# Designing a minibinder against an ImmA/IrrE family metallo-endopeptidase

The surface covered by the binder lay toward the C-terminal end of an ImmA/IrrE family metallo-endopeptidase from Catenulispora. It comprised several short helices and their adjoining loops, mixing nonpolar side chains with histidines and a few charges.

Target sequence, possibly a single domain of the protein: MAWDPGEALRRQPELTYVRYKLPPGENGRYFRSLHAIVVDSGLDQAGRRCALTHELIHAETRDDCIPSHWLTDKYEHDIDRQAAARLISLSALISALLWTHDPDELAEELHVDAATLHVRLAHLSRAERAAIATRLTEAFSQLP

Starting minibinder, 64 residues: MSDKEYVKPEILEILGEVAVQAVRQQPEYRDILLKRFIDEAQKNELTDMNAEELKEFFERKLNQ

Computed backbone of the complex, before any changes:
């Protein structure tokens, strides 16, 4: 069964989850001292899935030794990579690419926002790229 | 630049890899296959390149 952030949230009953209006530019926020996740109420379903996944990974990362502010961007990018990989399995990505190469249709089929799709594609491993190429080649080689 | 604009070249690269593998498996169908990949890239607006530029893009990948 594919990973789902709603299901992952239900397995952590100690987390408080609230959909609430956040300031412009913020999709989610994790409050460690309150053990609470807030996701912006204005997001569509795909945006909510992506925001919730990102904050769930923050909650899982209980590392008190997070480096100084100068490493914060690298830390957030790593969380983005983990979120994208959880939300978009290789098999789901292959299945979507077998029927469409349109960016909007891909994001919709995978139930993610464009930022998450970009992160997944940009960080495909060599083995993942080979698997995608093999499966798509089989489809495109079907000539009359 | 929007996130959609970053996704386009990533999909085009995937199609490039698929095109190379497809042509190498069926070299007698090279021209037909290249036209299919050029048409697919244009249909989905994955690039600002025209058909001639796309043909060169795919042909460069075949020579790697």
């Amino acid at each position: 069964m594919a990973w789902d952030p709603g299901e992952a949230l239900r397995r952590q009953p100690e987390l408080t989850y609230v959909r609430y209006k956040l300031p412009p530019g913020e999709n989610g926020r994790y409050f460690r001292s309150l053990h609470a996740i807030v996701v912006d109420s204005g997001l569509d379903q795909a945006g909510r899935r992506c925001a919730l996944t990102h904050e769930l990974i923050h909650a899982e990362t209980r590392d008190d030794c997070i480096p100084s502010h100068w490493l914060t961007d690298k830390y957030e990018h790593d969380i983005d990579r983990q979120a994208a990989a959880r939300l978009i399995s290789l098999s789901a990505l292959i299945s979507a690419l077998l029927w469409t190469h349109d960016p909007d249709e891909l994001a919709e089929e995978l139930h993610v926002d464009a930022a998450t799709l970009h992160v997944r594609l940009a960080h495909l491993s060599r083995a993942e790229r080979a698997a995608i190429a093999t499966r798509l080649t089989e489809a495109f080689s079907q000539l009359p | 630049m929007s996130d959609k604009e970053y996704v386009k070249p990533e999909i085009l690269e995937i199609l490039g890899e698929v095109a190379v593998q497809a042509v190498r498996q069926q070299p007698e169908y090279r021209d037909i296959l290249l036209k299919r990949f050029i048409d697919e890239a244009q249909k989905n607006e994955l690039t600002d390149m025209n058909a001639e530029e796309l043909k060169e893009f795919f042909e460069r990948k075949l020579n790697q």

The binder's first helix ran from target Ala114 and Asp104 across to Thr137 and Phe140, while its second helix met target His101, Phe140 and Leu143. All structures and effects on binding described here came from computation, and none from laboratory measurement. In each trial, a script made one substitution in the top design so far, the running best, and the variant was compared with it.

## Around target His101 and Phe140

In trial 1, the Arg36→Gln variant's predicted affinity for the target decreased sharply. Binder Arg36 had hydrogen-bonded to the backbone of target Phe140 and lain against target Leu143. Glutamine is shorter and uncharged, and may have lacked the necessary reach, but the variant gave no reliable pose in which to check.

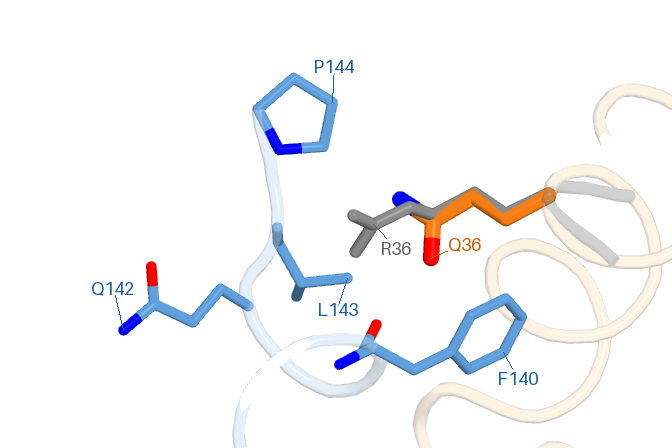
Arg36→Gln near target Phe140, Gln142, Leu143 and Pro144, with the old side chain gray, the new one orange and target residues blue, as in all the close-ups. Only one of the repeated predictions is pictured each time, with dashes for its possible hydrogen bonds; the text counts only contacts that most of the models share.

Swapped into the running best in trial 2, Glu40→His greatly impaired predicted binding. Binder Glu40 had hydrogen-bonded to target His101 and touched both that ring and target Phe140. With histidine, the binder could not be placed with confidence. A carboxylate on a flexible arm probably suited His101 better than a second imidazole did.

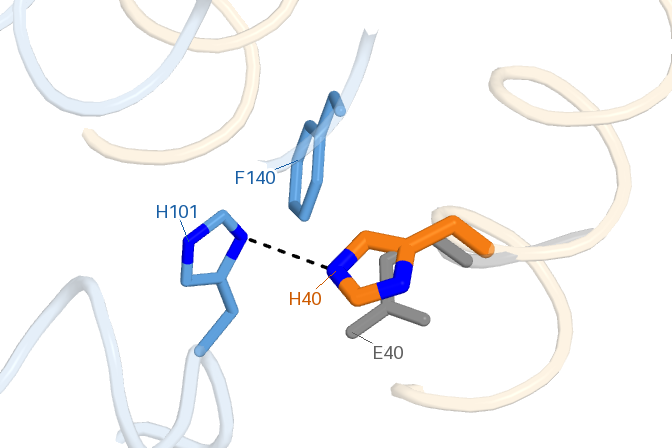
Glu40→His beside target His101 and Phe140.

Trial 3 introduced Arg36→Tyr, and relative to the running best, computed affinity was much lowered. The tyrosine touched target Phe140 but reproduced neither arginine's backbone hydrogen bond nor its contact with target Leu143. Binder Tyr29 also left Leu143, although binder Gln21 gained target Ala133. A rigid ring seemed a poor replacement for a long, flexible hydrogen-bond donor.

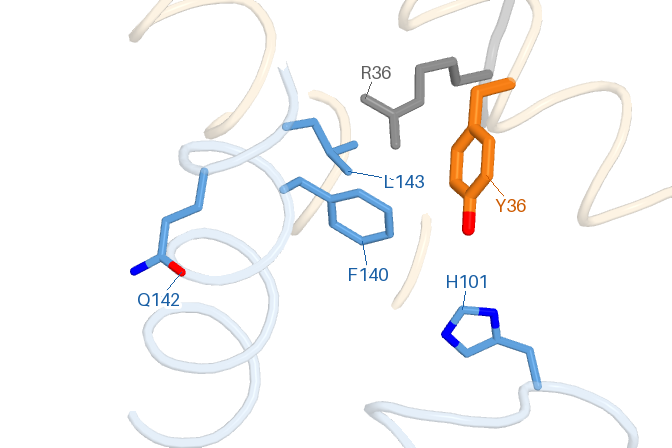
Arg36→Tyr with target His101, Phe140, Gln142 and Leu143.

With Ala22→His in trial 4, predicted affinity fell steeply. Binder Ala22 had only grazed target Thr137 and Ser141, whereas histidine pressed against both. Meanwhile, binder Gln21 lost its hydrogen bond to Thr137, and binder Lys4 and Ile11 lost packing against target Asp104 and His101, respectively. The larger side chain may have nudged the whole helix out of place.

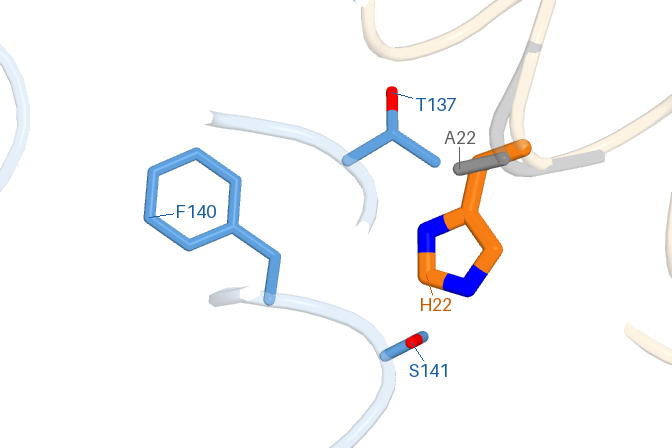
Ala22→His facing target Thr137, Phe140 and Ser141.

In trial 5, the Asn44→Asp variant's modelled affinity decreased greatly, and no dependable pose emerged. Binder Asn44 had rested against target His101 and Asp102, hydrogen-bonding to the latter's backbone. Aspartate has nearly the same shape, but it cannot donate a hydrogen bond as the amide can, and it would bring negative charge close to Asp102. Either difference could have been responsible.

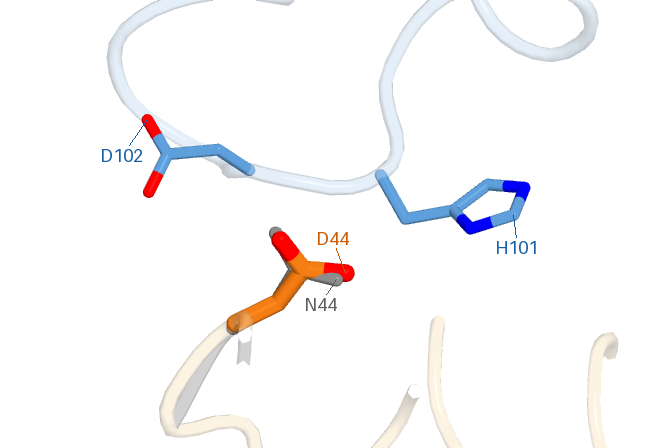
Asn44→Asp next to target His101 and Asp102.

## Along the binder's helices

Placed in the starting design in trial 6, Gln21→Met boosted predicted binding. Binder Gln21 had touched and hydrogen-bonded to target Thr137. Methionine gave up that bond but stretched across target Ala133, Thr134 and Thr137, while binder Glu10 lost its hydrogen bond to target His118. Alanine and threonine both present methyl groups, so broader nonpolar coverage probably outweighed the polar losses. This variant became the running best, and Met21 was carried forward.

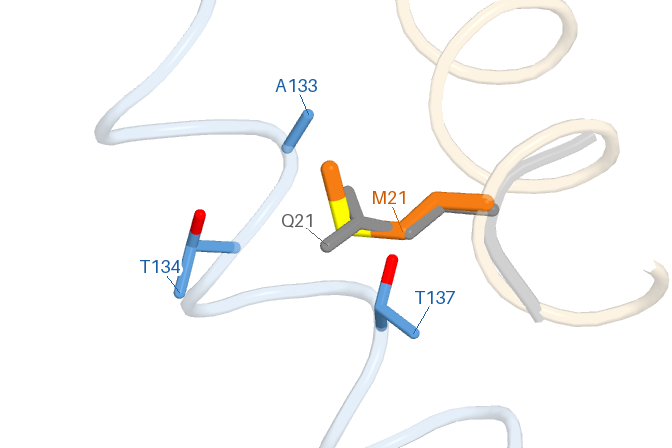
Gln21→Met against target Ala133, Thr134 and Thr137.

Trial 7 made the substitution Asp3→Gly, and predicted affinity was neither appreciably raised nor lowered. Binder Asp3 had rested on target Ala114 and Ala115, which glycine only brushed. Elsewhere, binder Ala19, Ala22 and Leu33 took over from Phe37 and Glu40 against target Phe140, and binder Met21 left target Thr134. The Asp3 side chain appeared to contribute little, and the running best stayed as it was.

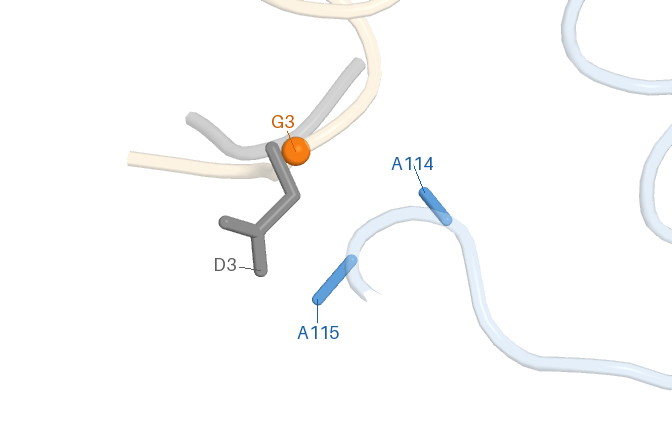
Asp3→Gly beside target Ala114 and Ala115.

With Phe37→Gly in trial 8, computed affinity fell a long way. Binder Phe37 had met target Phe140, one aromatic side chain against another. The variant adopted a different pose, with Gly37 only faintly in contact with the target's Leu34. Removing the ring took away nonpolar surface, and glycine may also have destabilized the second helix.

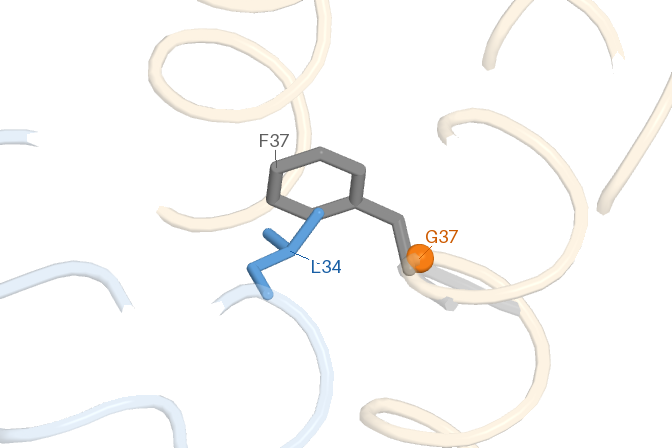
Phe37→Gly near target Leu34, with the old binder laid onto the new pose.

In trial 9, the Val18→Ile variant's predicted affinity decreased substantially. In the running best, binder Val18 sat among target Ala133, Leu136, Thr137 and Phe140. Isoleucine kept the others but lost Phe140, and the return of the hydrogen bond from binder Glu10 to target His118 did not compensate. The site apparently had little room for an extra carbon.

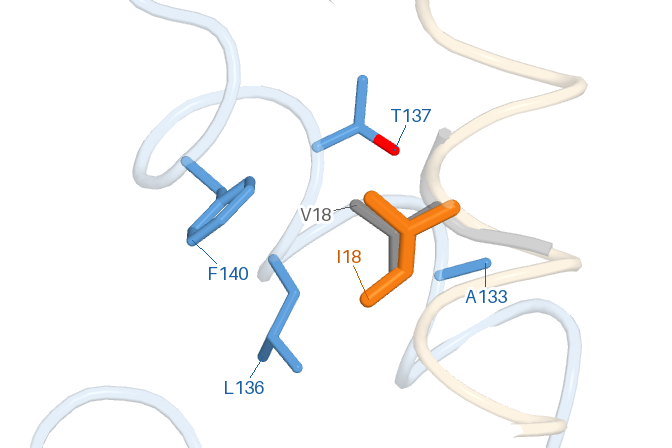
Val18→Ile among target Ala133, Leu136, Thr137 and Phe140.

Introduced into the running best in trial 10, Arg36→Met severely impaired modelled binding. Methionine touched target Phe140 and Leu143 but could not form arginine's backbone hydrogen bond. Binder Ala22 and Leu33 gained Phe140, while binder Ile11, Met21 and Tyr29 lost target His101, Thr134 and Leu143, respectively. Taken with glutamine and tyrosine, this suggested that the position needed arginine's combination of length and a charged, hydrogen-bonding tip.

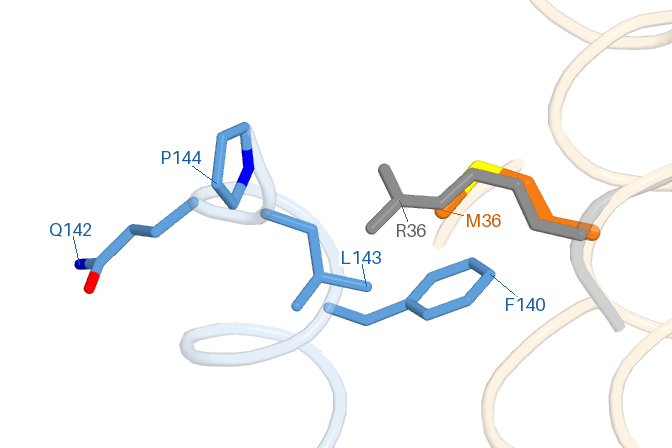
Arg36→Met with target Phe140, Gln142, Leu143 and Pro144.

## Around target Pro103 and His101

Trial 11 brought Val7→Tyr, which lowered predicted affinity far below that of the running best. Binder Val7 had nestled among target Pro103, Leu117 and His118. Tyrosine kept these, reached target Ala114 and hydrogen-bonded to the Pro103 backbone. However, binder Ile11, Met21 and Phe37 parted from target His101, Thr134 and Phe140, respectively. The bulky ring may have made its local gains at the expense of the wider fit.

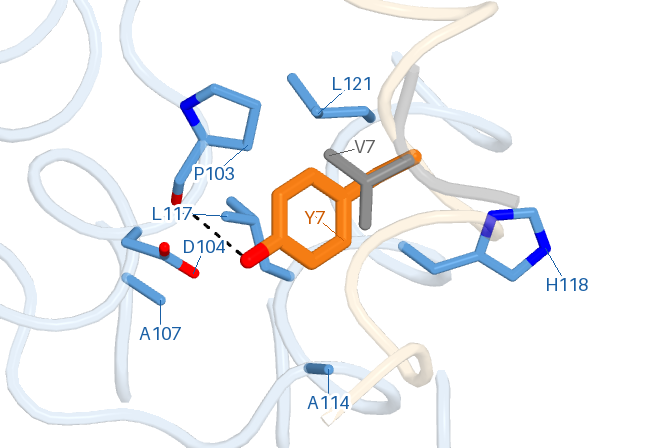
Val7→Tyr amid target Pro103, Asp104, Ala107, Ala114, Leu117, His118 and Leu121.

With Leu46→Ser in trial 12, expected affinity fell markedly. Binder Leu46, in a loop, had covered target Pro103, whereas the small, polar serine found no stable partner. Binder Asn44 lost its hydrogen bond to target Asp102, Met21 left target Thr134, and binder Ala19, Ala22 and Leu33 met target Phe140 as Glu40 withdrew from it. Leucine's fit against the proline probably steadied this edge of the interface.

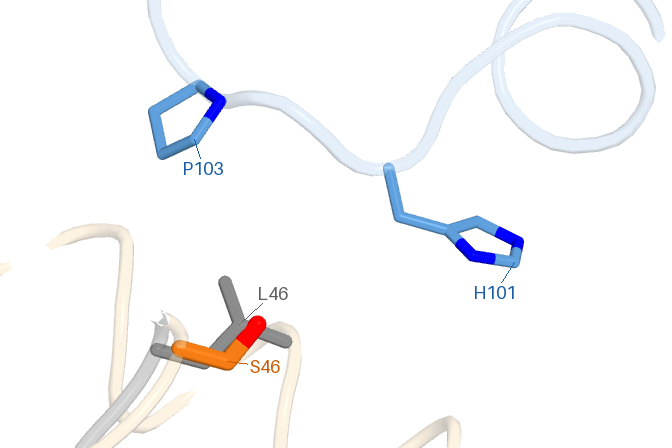
Leu46→Ser near target His101 and Pro103.

In trial 13, the Leu46→Ile variant's predicted affinity also decreased heavily. Isoleucine still touched target Pro103, as leucine had. Binder Ala19, Ala22 and Leu33 gained target Phe140, but binder Ile11, Met21 and Phe37 lost target His101, Thr134 and Phe140, respectively. The local contact did not explain the result, though leucine's particular shape may have mattered as well as its nonpolar character.

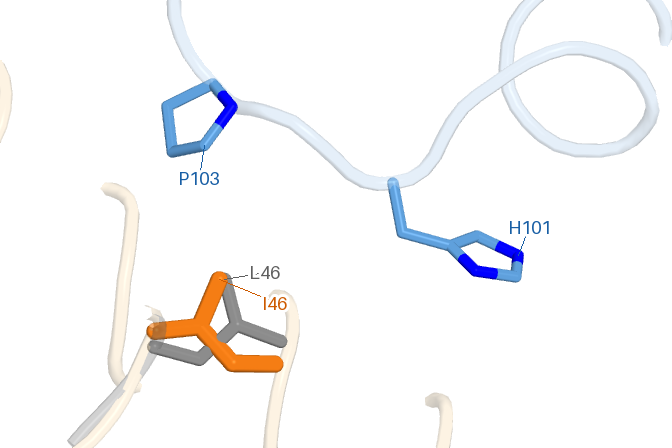
Leu46→Ile near target His101 and Pro103.

Swapped into the Met21-bearing running best in trial 14, Glu40→His again greatly impaired predicted binding. Glutamate had still been hydrogen-bonding to target His101 and touching target Phe140, and histidine once more yielded no trustworthy pose. The methionine at binder position 21 did not offset the change.

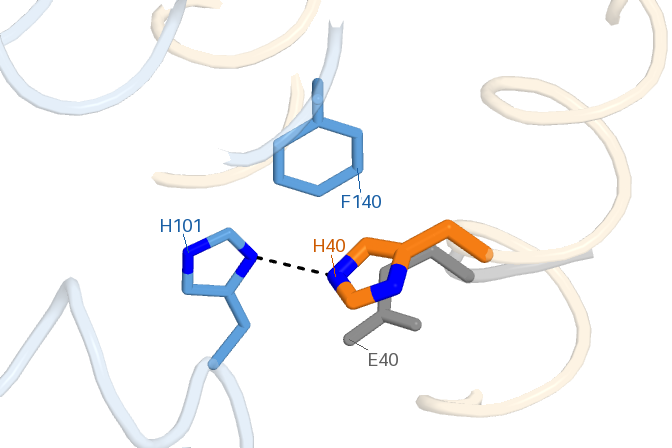
Glu40→His in the Met21 design, beside target His101 and Phe140.

Trial 15 introduced Glu40→Phe, and computed affinity was drastically lowered, with the binder's placement left uncertain. A phenyl ring might in principle stack against target His101 or Phe140, but it offers no counterpart to glutamate's hydrogen bond with His101. The histidine and phenylalanine variants together pointed to a preference for a slender, acidic side chain.

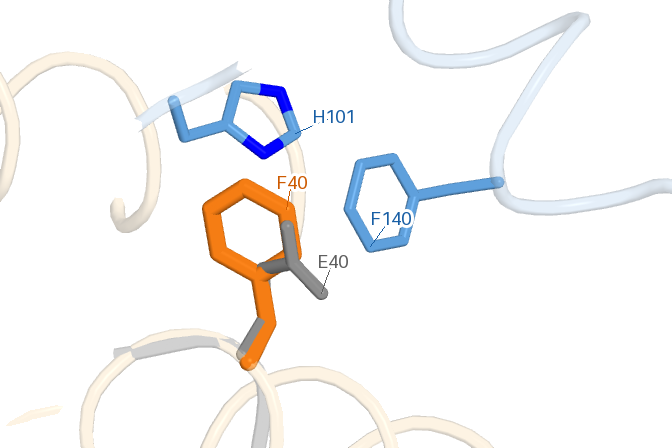
Glu40→Phe with target His101 and Phe140, the variant laid onto the earlier design's pose.

## From target Arg129 to His118

With Glu17→Asp in trial 16, predicted affinity fell sharply. Binder Glu17 had formed a salt bridge with target Arg129, whereas aspartate held no steady contact with the target. The gains and losses elsewhere matched those seen with Leu46→Ile. Aspartate kept the charge, but being a methylene shorter, it probably could not reach the arginine.

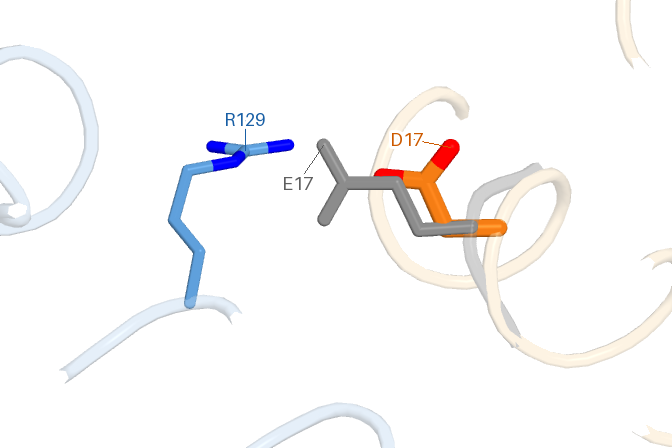
Glu17→Asp opposite target Arg129.

In trial 17, the Val18→Leu variant's modelled affinity decreased greatly. Leucine retained valine's contacts with target Ala133 and Leu136 but lost those with Thr137 and Phe140. Both larger replacements had thus given up Phe140, which suggested that valine's compact shape was what fitted this site.

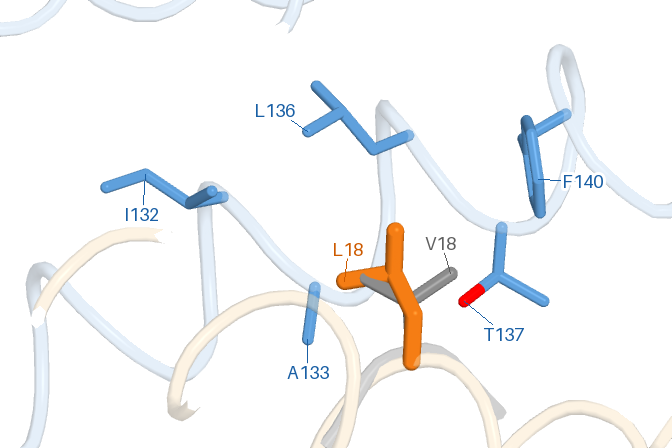
Val18→Leu among target Ile132, Ala133, Leu136, Thr137 and Phe140.

Swapped into the running best in trial 18, Tyr6→Lys boosted predicted binding. Binder Tyr6 had lain against target His118, and lysine did the same, presumably through its hydrocarbon stem. No other contact changed, so the contacts left the gain unexplained, although they showed that an aromatic ring was not required here. The variant, carrying Lys6 and Met21, became the running best.

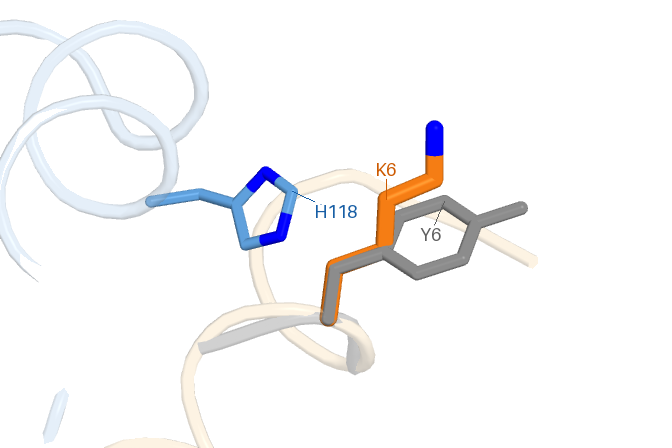
Tyr6→Lys against target His118.

Trial 19 made the substitution Glu10→Lys, which left predicted affinity about level with the running best. Binder Glu10 had lain along target Leu121 and Ala122, and lysine kept both while adding target His118. Tolerance of a charge reversal suggested that the stem mattered more than the tip. The substitution was not carried forward.

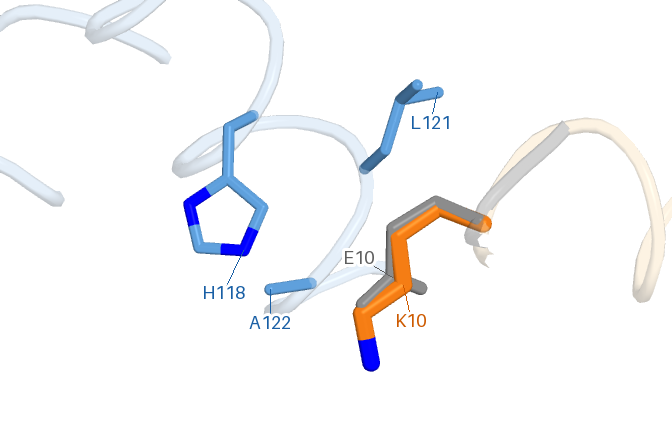
Glu10→Lys with target His118, Leu121 and Ala122.

## The whole interface

The best design overall combined Gln21→Met and Tyr6→Lys. It was predicted to bind far better than the starting design, and its interface was modelled with confidence.

Final sequence: MSDKEKVKPEILEILGEVAVMAVRQQPEYRDILLKRFIDEAQKNELTDMNAEELKEFFERKLNQ

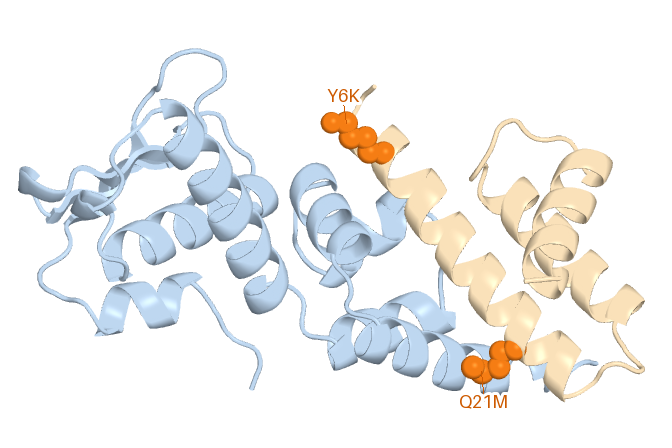
The final complex, with the target pale blue, the binder pale orange and the side chains that differ from the start shown as orange spheres.

Against this target, the predictions favored closely fitted nonpolar side chains. On the binder, these were compact valines at position 7, against target Pro103, Leu117 and His118, and at position 18, against target Leu136, Thr137 and Phe140. They also included methionine at 21 across target Ala133, Thr134 and Thr137, phenylalanine at 37 against target Phe140, and leucine at 46 over target Pro103. Binder Ile11 and Leu15 touched target His101, and binder Lys4 paired with target Asp104, but these positions went untested.

Among polar side chains, the predictions favored binder Glu17 for reaching target Arg129, Glu40 for bonding to target His101, and Asn44 for bonding to the backbone of target Asp102. Arginine was preferred at binder position 36, although in the final model it lay against target Leu143 without its earlier backbone hydrogen bond, so the reason remained uncertain. Lysine was favored over tyrosine at 6, while positions 3 and 10 tolerated the substitutions tried.

The changes to avoid, according to the predictions, were added bulk at binder positions 7, 18 and 22, rings at 36 and 40, loss of the ring at 37, a shorter acid at 17 and a negative charge at 44. Even conservative substitutions at 18 and 46 were costly, so a side chain's exact shape appeared to count as much as its chemical class.